Client: We have an antibody Fv against an EcoEI R protein C-terminal domain-containing protein from Eubacteriales.

The target sequence is: MLYKYSDLAQQVLQTLLERYMNDGIRDIADTKILEQKEFQHFGSPMKIAKLFGSRAAYLQAVKELQDELYSA

The starting Fv is: VH: EVQLVESGGGLVQPGGSLRLSCAASGFTISDYKMHWVRQAPGKGLEWVARIKPSDGDTRYADSVKGRFTISADTSKNTAYLQMNSLRAEDTAVYYCAKQDITPKLLRMDVWGQGTLVTVSS VL: DIQMTQSPSSLSASVGDRVTITCRASQDIRIFSYYLTAWYQQKPGKAPKLLIYWGSRLQSGVPSRFSGSGSGTDFTLTISSLQPEDFATYYCQQFGKNSSTFGQGTKVEIK

In silico complex, binder last:
């Protein structure tokens, strides 16, 4: 459930969702996408991953987002 | 040109069976979700079922569970609806439709022309 | 299955009128601020035509007088200035985890 994350973490996930909706990026499950312009105001990829607790926790959150999209 | 063509509709008695086909051209069905939507004469749209051909995942409306089976044959680029134990209330035009998985999720943009199923004594 | 209530069931309008059609879902089906919904137009004897997806995104080739929005469990289709070709029946749809549901339809008739 995506609403368990902090407000900032949810904003990161929403930005990923918008990227997926607009550009159809199929592999959003790594941190390279976080280097792109729309993520810059959140900070570095490492700082963004820390919003979730770790890089592994971030990747799990992205998988949860993908699972929600897949169900729809 | 992206196209869906339904076939297999016809007249059948209550309790009978029919198999509908939805032949796709211009795209590969394993890249999408495929839906069946029906419309009884003079009535609104009713979602029936969908399949994701890439992994075989299926979902059904409560009104058809246990009686209808959606399937796909990716080698023929065709989706099917097996309808068993047909009832008068199953009388409808049956449409198939393509739903994007990626990139534009929730977009059911291509529909077939429909095939009429009439269930009557 | 999720219940969907569409209103009104019919309306009469003149060319140039602003028309609003509303659907209410029995459950909230959003991911963040985005509605998992679509709107369709259907003319007699024809398959439905997609107008709006993701609650507010306009399908290619659909005139900009069509728009979609949502608030809570309600979502709306607006036609800002009704044209002769817009007299048709309109349906909303929502996408749930296990099923999808259409509204009952709204027939837009010439006054």
């Amino acid at each position: 459930m995506l609403y368990k994350y902090s407000d900032l973490a949810q904003q990161v996930l929403q930005t990923l969702l918008e990227r997926y909706m607009n550009d159809g990026i199929r592999d959003i499950a790594d941190t390279k996408i976080l280097e792109q312009k729309e993520f810059q105001h959140f900070g570095s990829p490492m700082k963004i991953a820390k919003l979730f607790g770790s890089r592994a926790a971030y990747l799990q959150a992205v998988k949860e987002l993908q699972d929600e999209l897949y169900s729809a | 040109e992206v196209q869906l063509v339904e076939s297999g509709g016809g007249l059948v008695q209550p309790g009978g069976s029919l198999r509908l086909s939805c032949a796709a051209s211009g795209f590969t069905i394993s890249d999408y979700k495929m839906h069946w939507v029906r419309q009884a004469p003079g009535k609104g749209l009713e979602w029936v079922a969908r399949i994701k051909p890439s992994d075989g995942d299926t979902r059904y409306a409560d009104s058809v569970k246990g009686r209808f089976t959606i399937s796909a044959d990716t080698s023929k680029n065709t989706a099917y609806l097996q309808m068993n134990s047909l009832r008068a209330e199953d009388t409808a035009v049956y449409y198939c439709a393509k739903q994007d998985i990626t990139p534009k999720l929730l977009r059911m943009d291509v529909w077939g022309q429909g095939t009429l199923v009439t269930v009557s004594s | 299955d999720i219940q969907m209530t569409q209103s009104p069931s019919s309306l009469s309008a003149s060319v140039g009128d602003r028309v609003t059609i509303t659907c209410r879902a029995s459950q909230d089906i959003r991911i963040f601020s985005y509605y998992l919904t679509a709107w369709y137009q259907q003319k007699p004897g024809k398959a439905p035509k997609l107008l709006i997806y993701w609650g507010s995104r306009l399908q290619s080739g659909v005139p900009s007088r069509f728009s979609g929005s949502g608030s809570g469990t309600d979502f709306t289709l607006t036609i800002s200035s009704l044209q002769p070709e817009d007299f048709a029946t309109y349906y909303c749809q929502q996408f749930g985890k296990n099923s999808s549901t259409f509204g009952q339809g709204t027939k837009v008739e010439i006054k």

What does the site look like?

Consultant: It is mostly helical. Numbering runs sequentially along each chain, and every structure and binding effect here is computed, not measured in a laboratory. In CDR-L1, light F32 rests against target L2, Q10, L13 and Q14, while light Y34 lies along target Q14, L17, E18 and M21, hydrogen-bonding to E18. CDR-L2 covers target M21, N22 and L69, CDR-H3 reaches target Y20 and G24, and both chains meet the target's tail, which ends at A72.

Client: How does light F32→K + light Y34→I alter recognition of the target?

Consultant: Predicted recognition worsens, and the model cannot place the Fv reliably. Lysine brings charge to the phenylalanine's partly hydrophobic site, and isoleucine cannot hydrogen-bond to target E18. Either could be responsible.

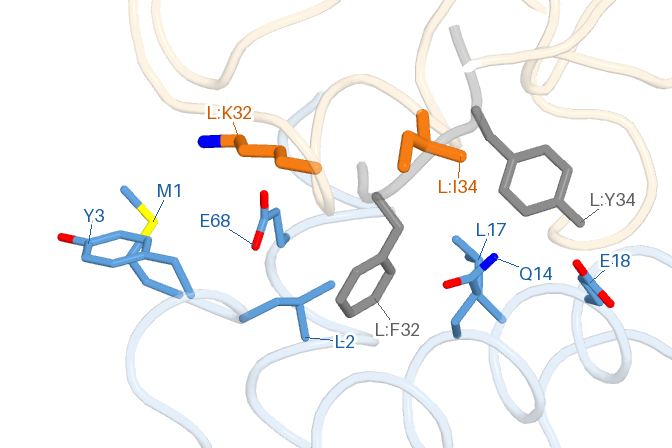
Light F32→K + light Y34→I near target L2, Q14, L17 and E18, with old side chains gray, new ones orange and target residues blue. Only one of the repeated predictions is pictured each time, with dashes for its possible hydrogen bonds; a bond that most other predictions lack is treated as absent in the text.

Client: Say whether light F32→N + light Y34→V + light W54→F + light F95→L raises binding.

Consultant: It doesn't; predicted binding falls sharply, with no trustworthy pose. Four aromatic residues shrink together, including light W54 over target M21 and L69 and light F95 against target A72. That probably strips away too much contact surface.

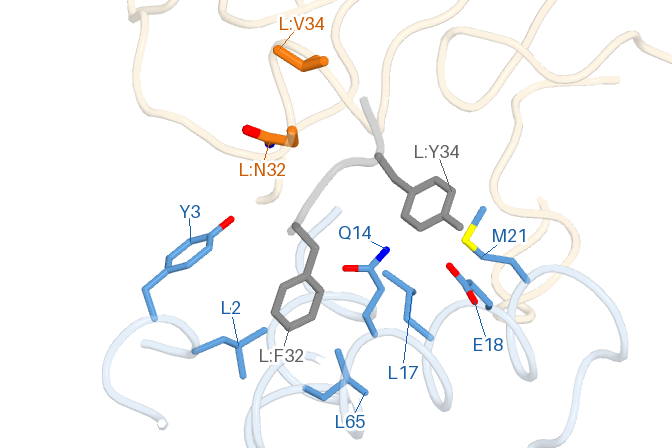
Light F32→N + light Y34→V laid onto the baseline pose, near target L2, Q14, L17 and M21.

Client: Does binding get worse or better with heavy Q99→H + heavy P103→V + light I31→L + light Y34→P?

Consultant: Much worse, the model predicts, and the binding position is uncertain. Proline at light 34 gives up the bond to target E18 and may distort CDR-L1. Meanwhile CDR-H3 loses the rigid proline that sits against target G24.

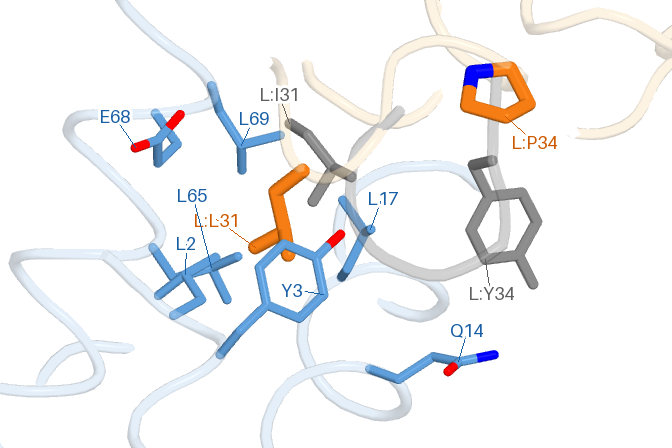
Light I31→L + light Y34→P laid onto the baseline pose, near target Q14, L17 and L69.

Client: Would you keep heavy L105→Q + light G96→R or drop it?

Consultant: Keep it; predicted binding improves, so this becomes the baseline. In CDR-L3, light G96 only grazes the target's tail, whereas arginine forms a salt bridge with target E68 and a backbone hydrogen bond to target S71. Heavy 105 lets go of target Y20 and L69, but heavy P103 takes over both, and heavy K104 gains target M21. Light S33 loses a hydrogen bond to target Q14. The new charge pair is a plausible explanation, though the mutations aren't separated.

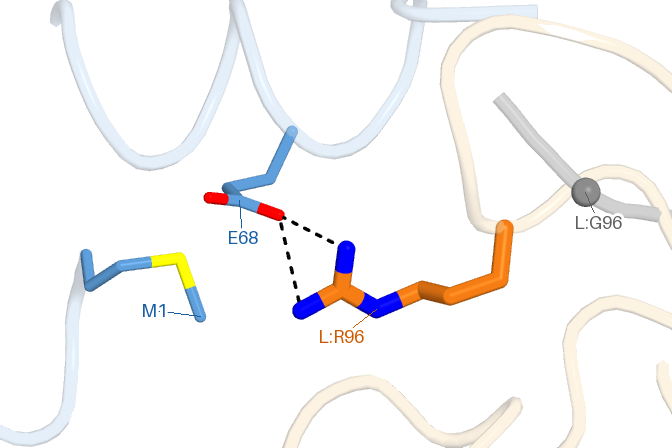
Light G96→R with target M1 and E68.

Client: What does heavy R50→N + heavy T102→V + light K97→I + light N98→H do to recognition?

Consultant: It worsens in the prediction. Heavy R50 in CDR-H2 hydrogen-bonds to the backbone of target S71, which the shorter asparagine doesn't reach. Light 97 loses its backbone bonds to target S71 and A72, heavy 102 loosens from target R26, and light 98 stays marginal. A weaker hold on the tail may be the cost.

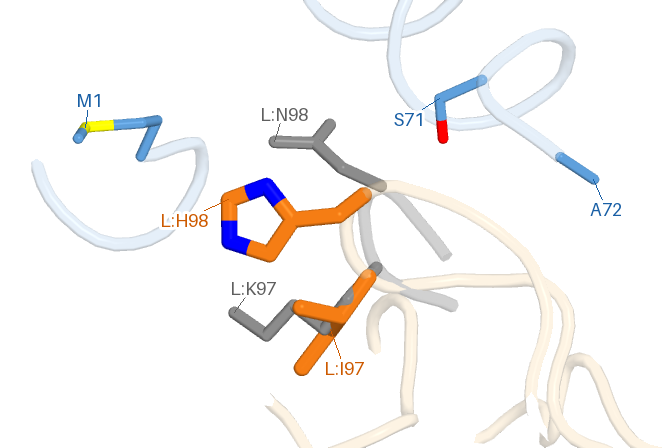
Light K97→I + light N98→H beside target S71 and A72.

Client: Does light F32→Y + light Y34→G + light W54→A + light S99→D raise binding?

Consultant: No, it lowers predicted binding greatly, and no reliable complex emerges. Glycine and alanine remove both rings that cover target M21, probably leaving that hydrophobic side chain exposed. Light S99 has no lasting target contact to lose.

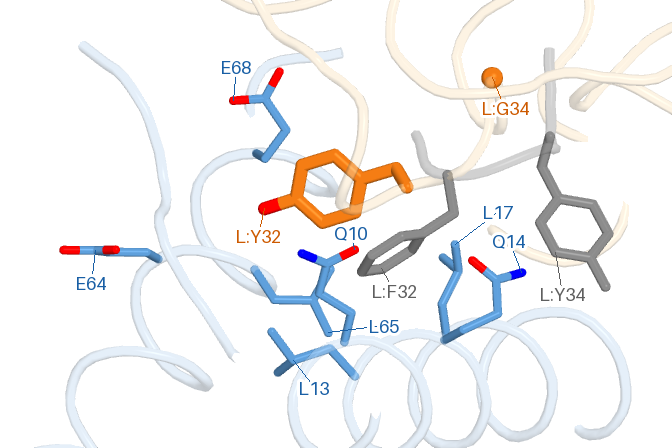
Light F32→Y + light Y34→G near target Q10, L13, Q14 and L17.

Client: Is binding worse or better with heavy P103→G + light F32→Y + light Y34→W?

Consultant: Most likely far worse, with the pose left unresolved. Both light positions stay aromatic, but the added bulk may not fit. Glycine also removes the proline's contacts with target Y20, L69 and Y70, and could make CDR-H3 floppier.

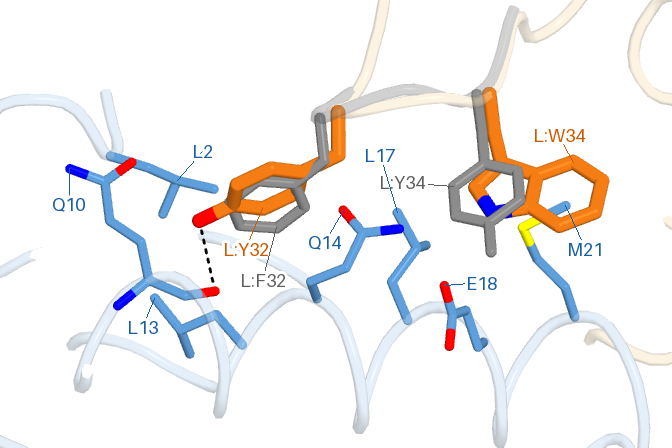
Light F32→Y + light Y34→W near target L13, Q14, E18 and M21.

Client: Keep or drop heavy T102→S + light F32→S + light Y34→D + light R57→S?

Consultant: Drop it; predicted binding suffers badly and the model finds no convincing placement. Aspartate would put negative charge beside target E18. The light-chain serines give up the ring at 32 and the arginine's hydrogen bonds to target N22 and the M21 backbone.

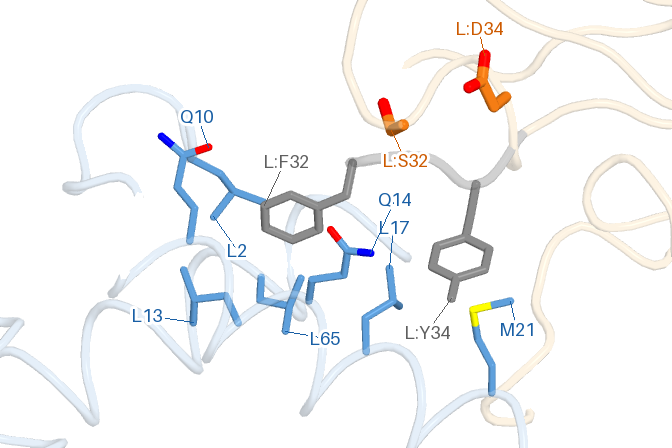
Light F32→S + light Y34→D laid onto the baseline pose, near target L13, Q14, L17 and M21.

Client: How does light Y34→K + light R96→Y + light K97→M alter recognition?

Consultant: Computed recognition worsens greatly. Light K34 still lies against target L17 and M21 but, despite its charge, doesn't pair with target E18. Light Y96 gives up the salt bridge to target E68, while light M97 preserves its backbone bonds. Losing the bonds to both glutamates is a likely cause.

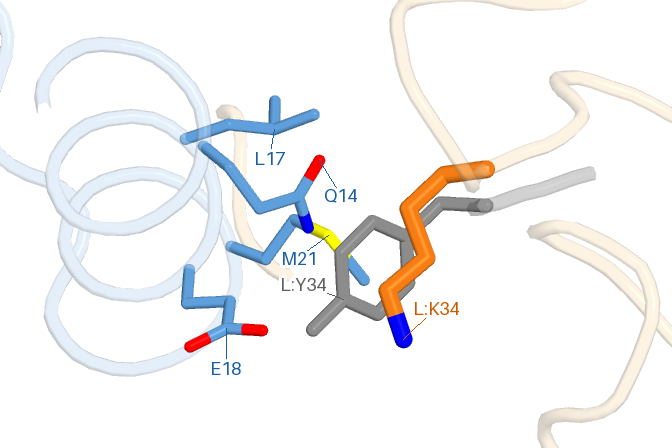
Light Y34→K with target Q14, L17, E18 and M21.

Client: Say whether heavy T102→S + light I31→L + light N98→Q raises binding.

Consultant: It does in the prediction, and we carry all three forward. Light L31 keeps target L17 and L69 but leaves E68. Heavy 102 moves off target R26, and light Q98 makes no stable contact. The gains are elsewhere in CDR-L1: light F32 adds target Y3, light S33 regains its bond to target Q14, and light L36 meets target A72. Light K97 loses its bond to that alanine. CDR-L1 may simply sit better, but no single mutation can be credited.

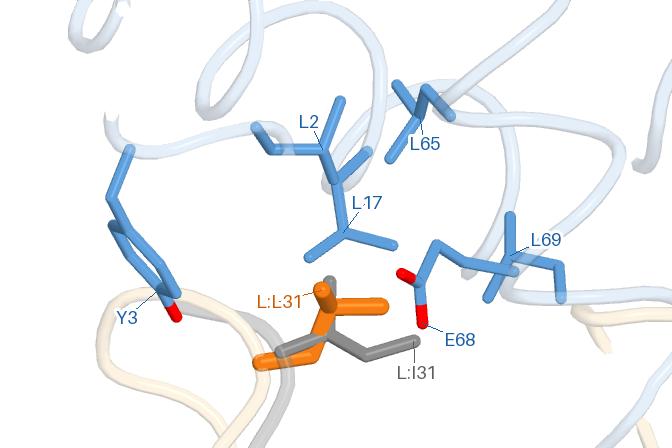
Light I31→L with target L17, L65, E68 and L69.

Client: Can you tell me whether heavy P103→S + light L31→F + light F95→L binds worse or better?

Consultant: Far worse by prediction, without a dependable pose. Heavy P103 now nestles against target Y20, I25 and L69, a hydrophobic patch that should suit serine poorly. Phenylalanine may also alter how light 31 fits against target L17.

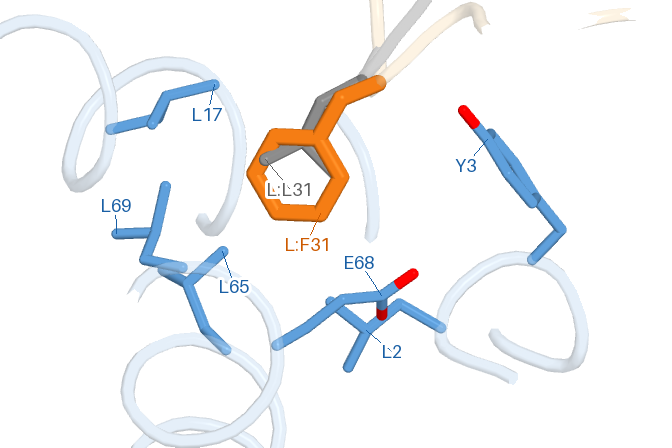
Light L31→F near target L17, L65 and L69.

Client: Would you keep heavy S102→K + light Y34→S + light F95→I?

Consultant: Drop it; modelled binding suffers severely. Light S34 hydrogen-bonds to target Q14 but abandons L17, E18 and M21. The other two positions contribute little contact before or after. New backbone bonds from light R30 and S33 apparently cannot replace the tyrosine's broad coverage.

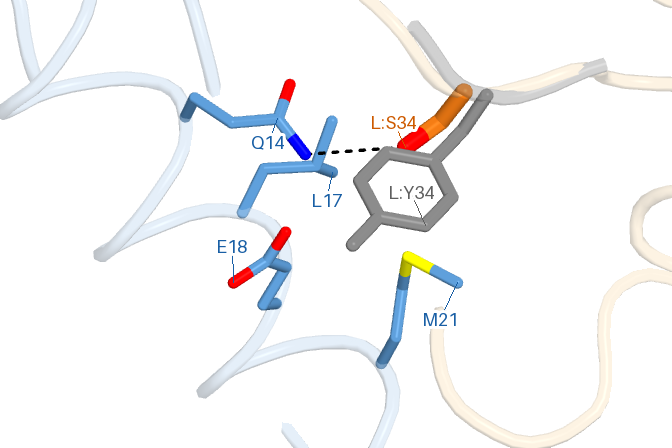
Light Y34→S with target Q14, L17, E18 and M21.

Client: How does recognition change with heavy P103→M + light F32→D?

Consultant: It is predicted to worsen greatly, and the complex is poorly defined. Aspartate puts a charge where the ring meets target L2, Y3 and L13, which is probably costly. Methionine keeps heavy 103 hydrophobic but lacks proline's backbone constraint.

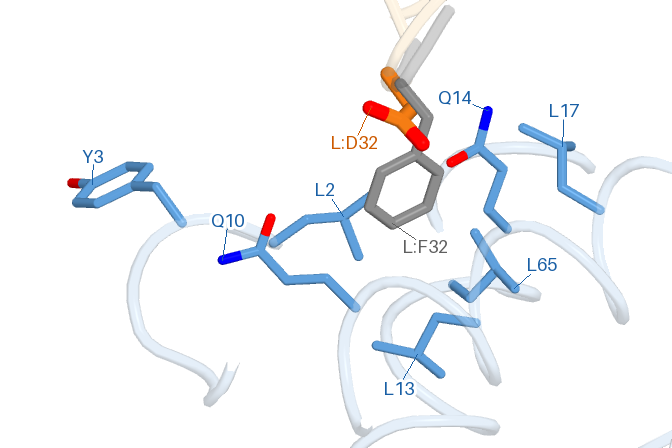
Light F32→D near target L2, Y3, L13 and Q14.

Client: Does light F32→Y + light R57→K raise binding?

Consultant: It doesn't; predicted binding drops steeply, with no secure pose. Both mutations are conservative, yet the extra hydroxyl may crowd the site around target L13, and lysine may not reproduce the arginine's bonds to target M21 and N22. We can't tell which matters more.

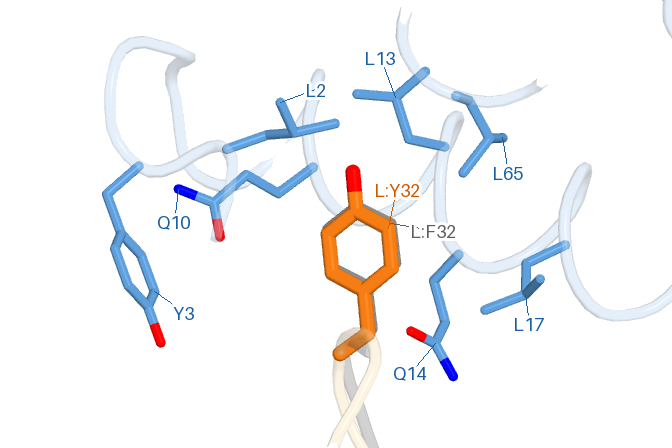
Light F32→Y near target L2, Y3, Q10 and L13.

Client: Worse or better with light R30→Q + light L31→F + light F95→H?

Consultant: Much worse, according to the model. Light F31 reaches target L2, L17, L65 and E68, but leaves L69, and nearby light Y34 loses target Q14 and its bond to E18. Light 30 and 95 are peripheral before and after. The larger ring may gain its contacts by displacing the loop.

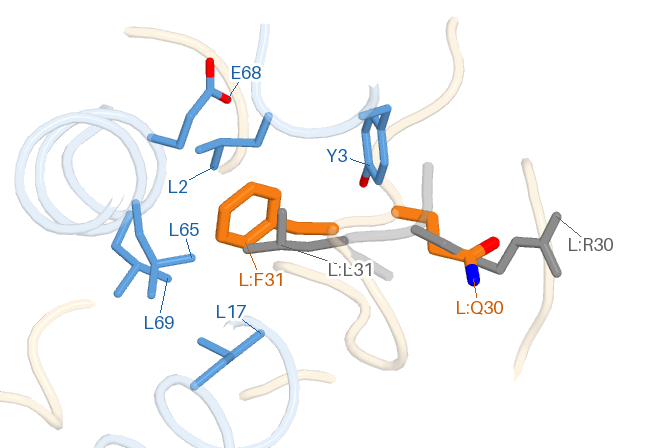
Light R30→Q + light L31→F near target L2, Y3, L17 and L65.

Client: Keep or drop light L31→A + light W54→D?

Consultant: Drop it; expected binding suffers heavily, and the Fv has no clear placement. Both original side chains touch target L69, with the leucine also on target L17 and the tryptophan on target M21. A methyl group and a carboxylate probably cover that hydrophobic surface poorly.

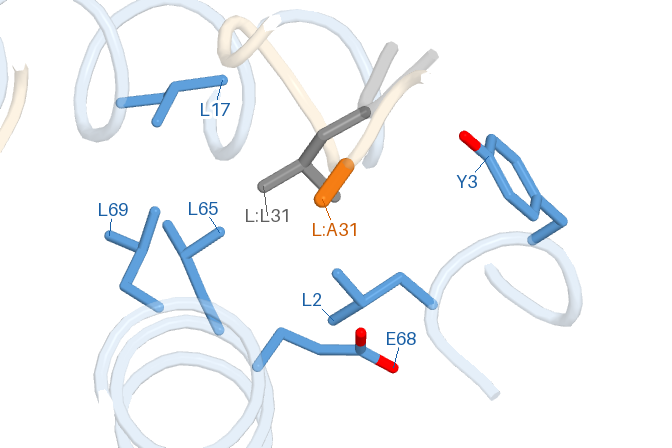
Light L31→A laid onto the baseline pose, near target L17, L65 and L69.

Client: How does heavy R107→G + light Y34→R + light T37→S + light G55→L alter recognition?

Consultant: Predicted recognition improves, giving a new baseline. Light R34 keeps the tyrosine's packing on target L17, E18 and M21, though not Q14, and turns the hydrogen bond to E18 into a salt bridge. Arginine seems able to cover the helix and pair with the glutamate, which lysine didn't manage. Heavy P103 gains target G24, while light L36 leaves target A72. The other three mutations make no persistent target contact, but could help indirectly.

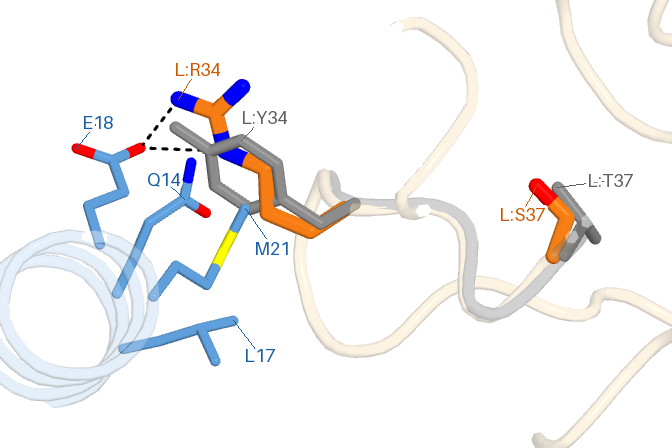
Light Y34→R + light T37→S near target Q14, L17, E18 and M21.

Client: Say whether heavy P103→T + light R96→F raises binding.

Consultant: It doesn't; computed binding falls a long way, and the pose is in doubt. Phenylalanine cannot form the salt bridge to target E68, and threonine replaces the proline fitted against target Y20, G24, I25 and L69. Both changes could contribute.

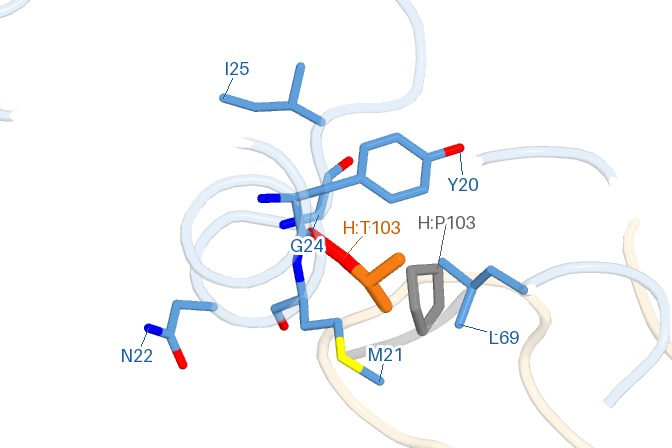
Heavy P103→T near target Y20, G24, I25 and L69.

Client: Which design comes out best?

Consultant: The one carrying heavy T102→S + L105→Q + R107→G and light I31→L + Y34→R + T37→S + G55→L + G96→R + N98→Q. It is predicted to bind far better than the start, with a confidently modelled interface.

Its sequence is: VH: EVQLVESGGGLVQPGGSLRLSCAASGFTISDYKMHWVRQAPGKGLEWVARIKPSDGDTRYADSVKGRFTISADTSKNTAYLQMNSLRAEDTAVYYCAKQDISPKQLGMDVWGQGTLVTVSS VL: DIQMTQSPSSLSASVGDRVTITCRASQDIRLFSRYLSAWYQQKPGKAPKLLIYWLSRLQSGVPSRFSGSGSGTDFTLTISSLQPEDFATYYCQQFRKQSSTFGQGTKVEIK

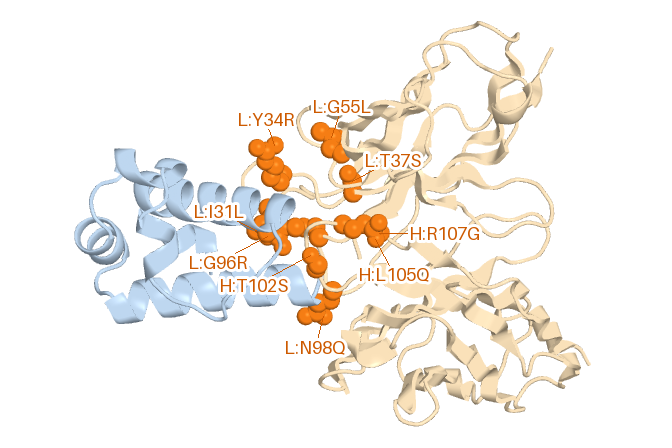
The whole final complex, with the target pale blue, the binder pale orange and side chains that differ from the start as orange spheres.

Client: So what does this target want from a binder?

Consultant: The predictions favor hydrophobic coverage flanked by charge pairs. That means phenylalanine at light 32 against target L2, Y3 and L13, leucine at light 31 on target L17, tryptophan at light 54 over target M21 and L69, and proline at heavy 103 against target Y20, G24, I25 and L69. Arginines at light 34 and 96 pair with target E18 and E68. Light R57 hydrogen-bonds to target M21 and N22, while heavy K33, R50 and Q99 hold the backbone of the target's tail.

They disfavor small or acidic residues at light 34 and 54, phenylalanine at light 31, and aromatics in place of light R96. Every mutant replacing light F32 or heavy P103 is predicted to bind less well, even with tyrosine at light 32. Since mutations always come in groups, these preferences are inferences from recurring patterns.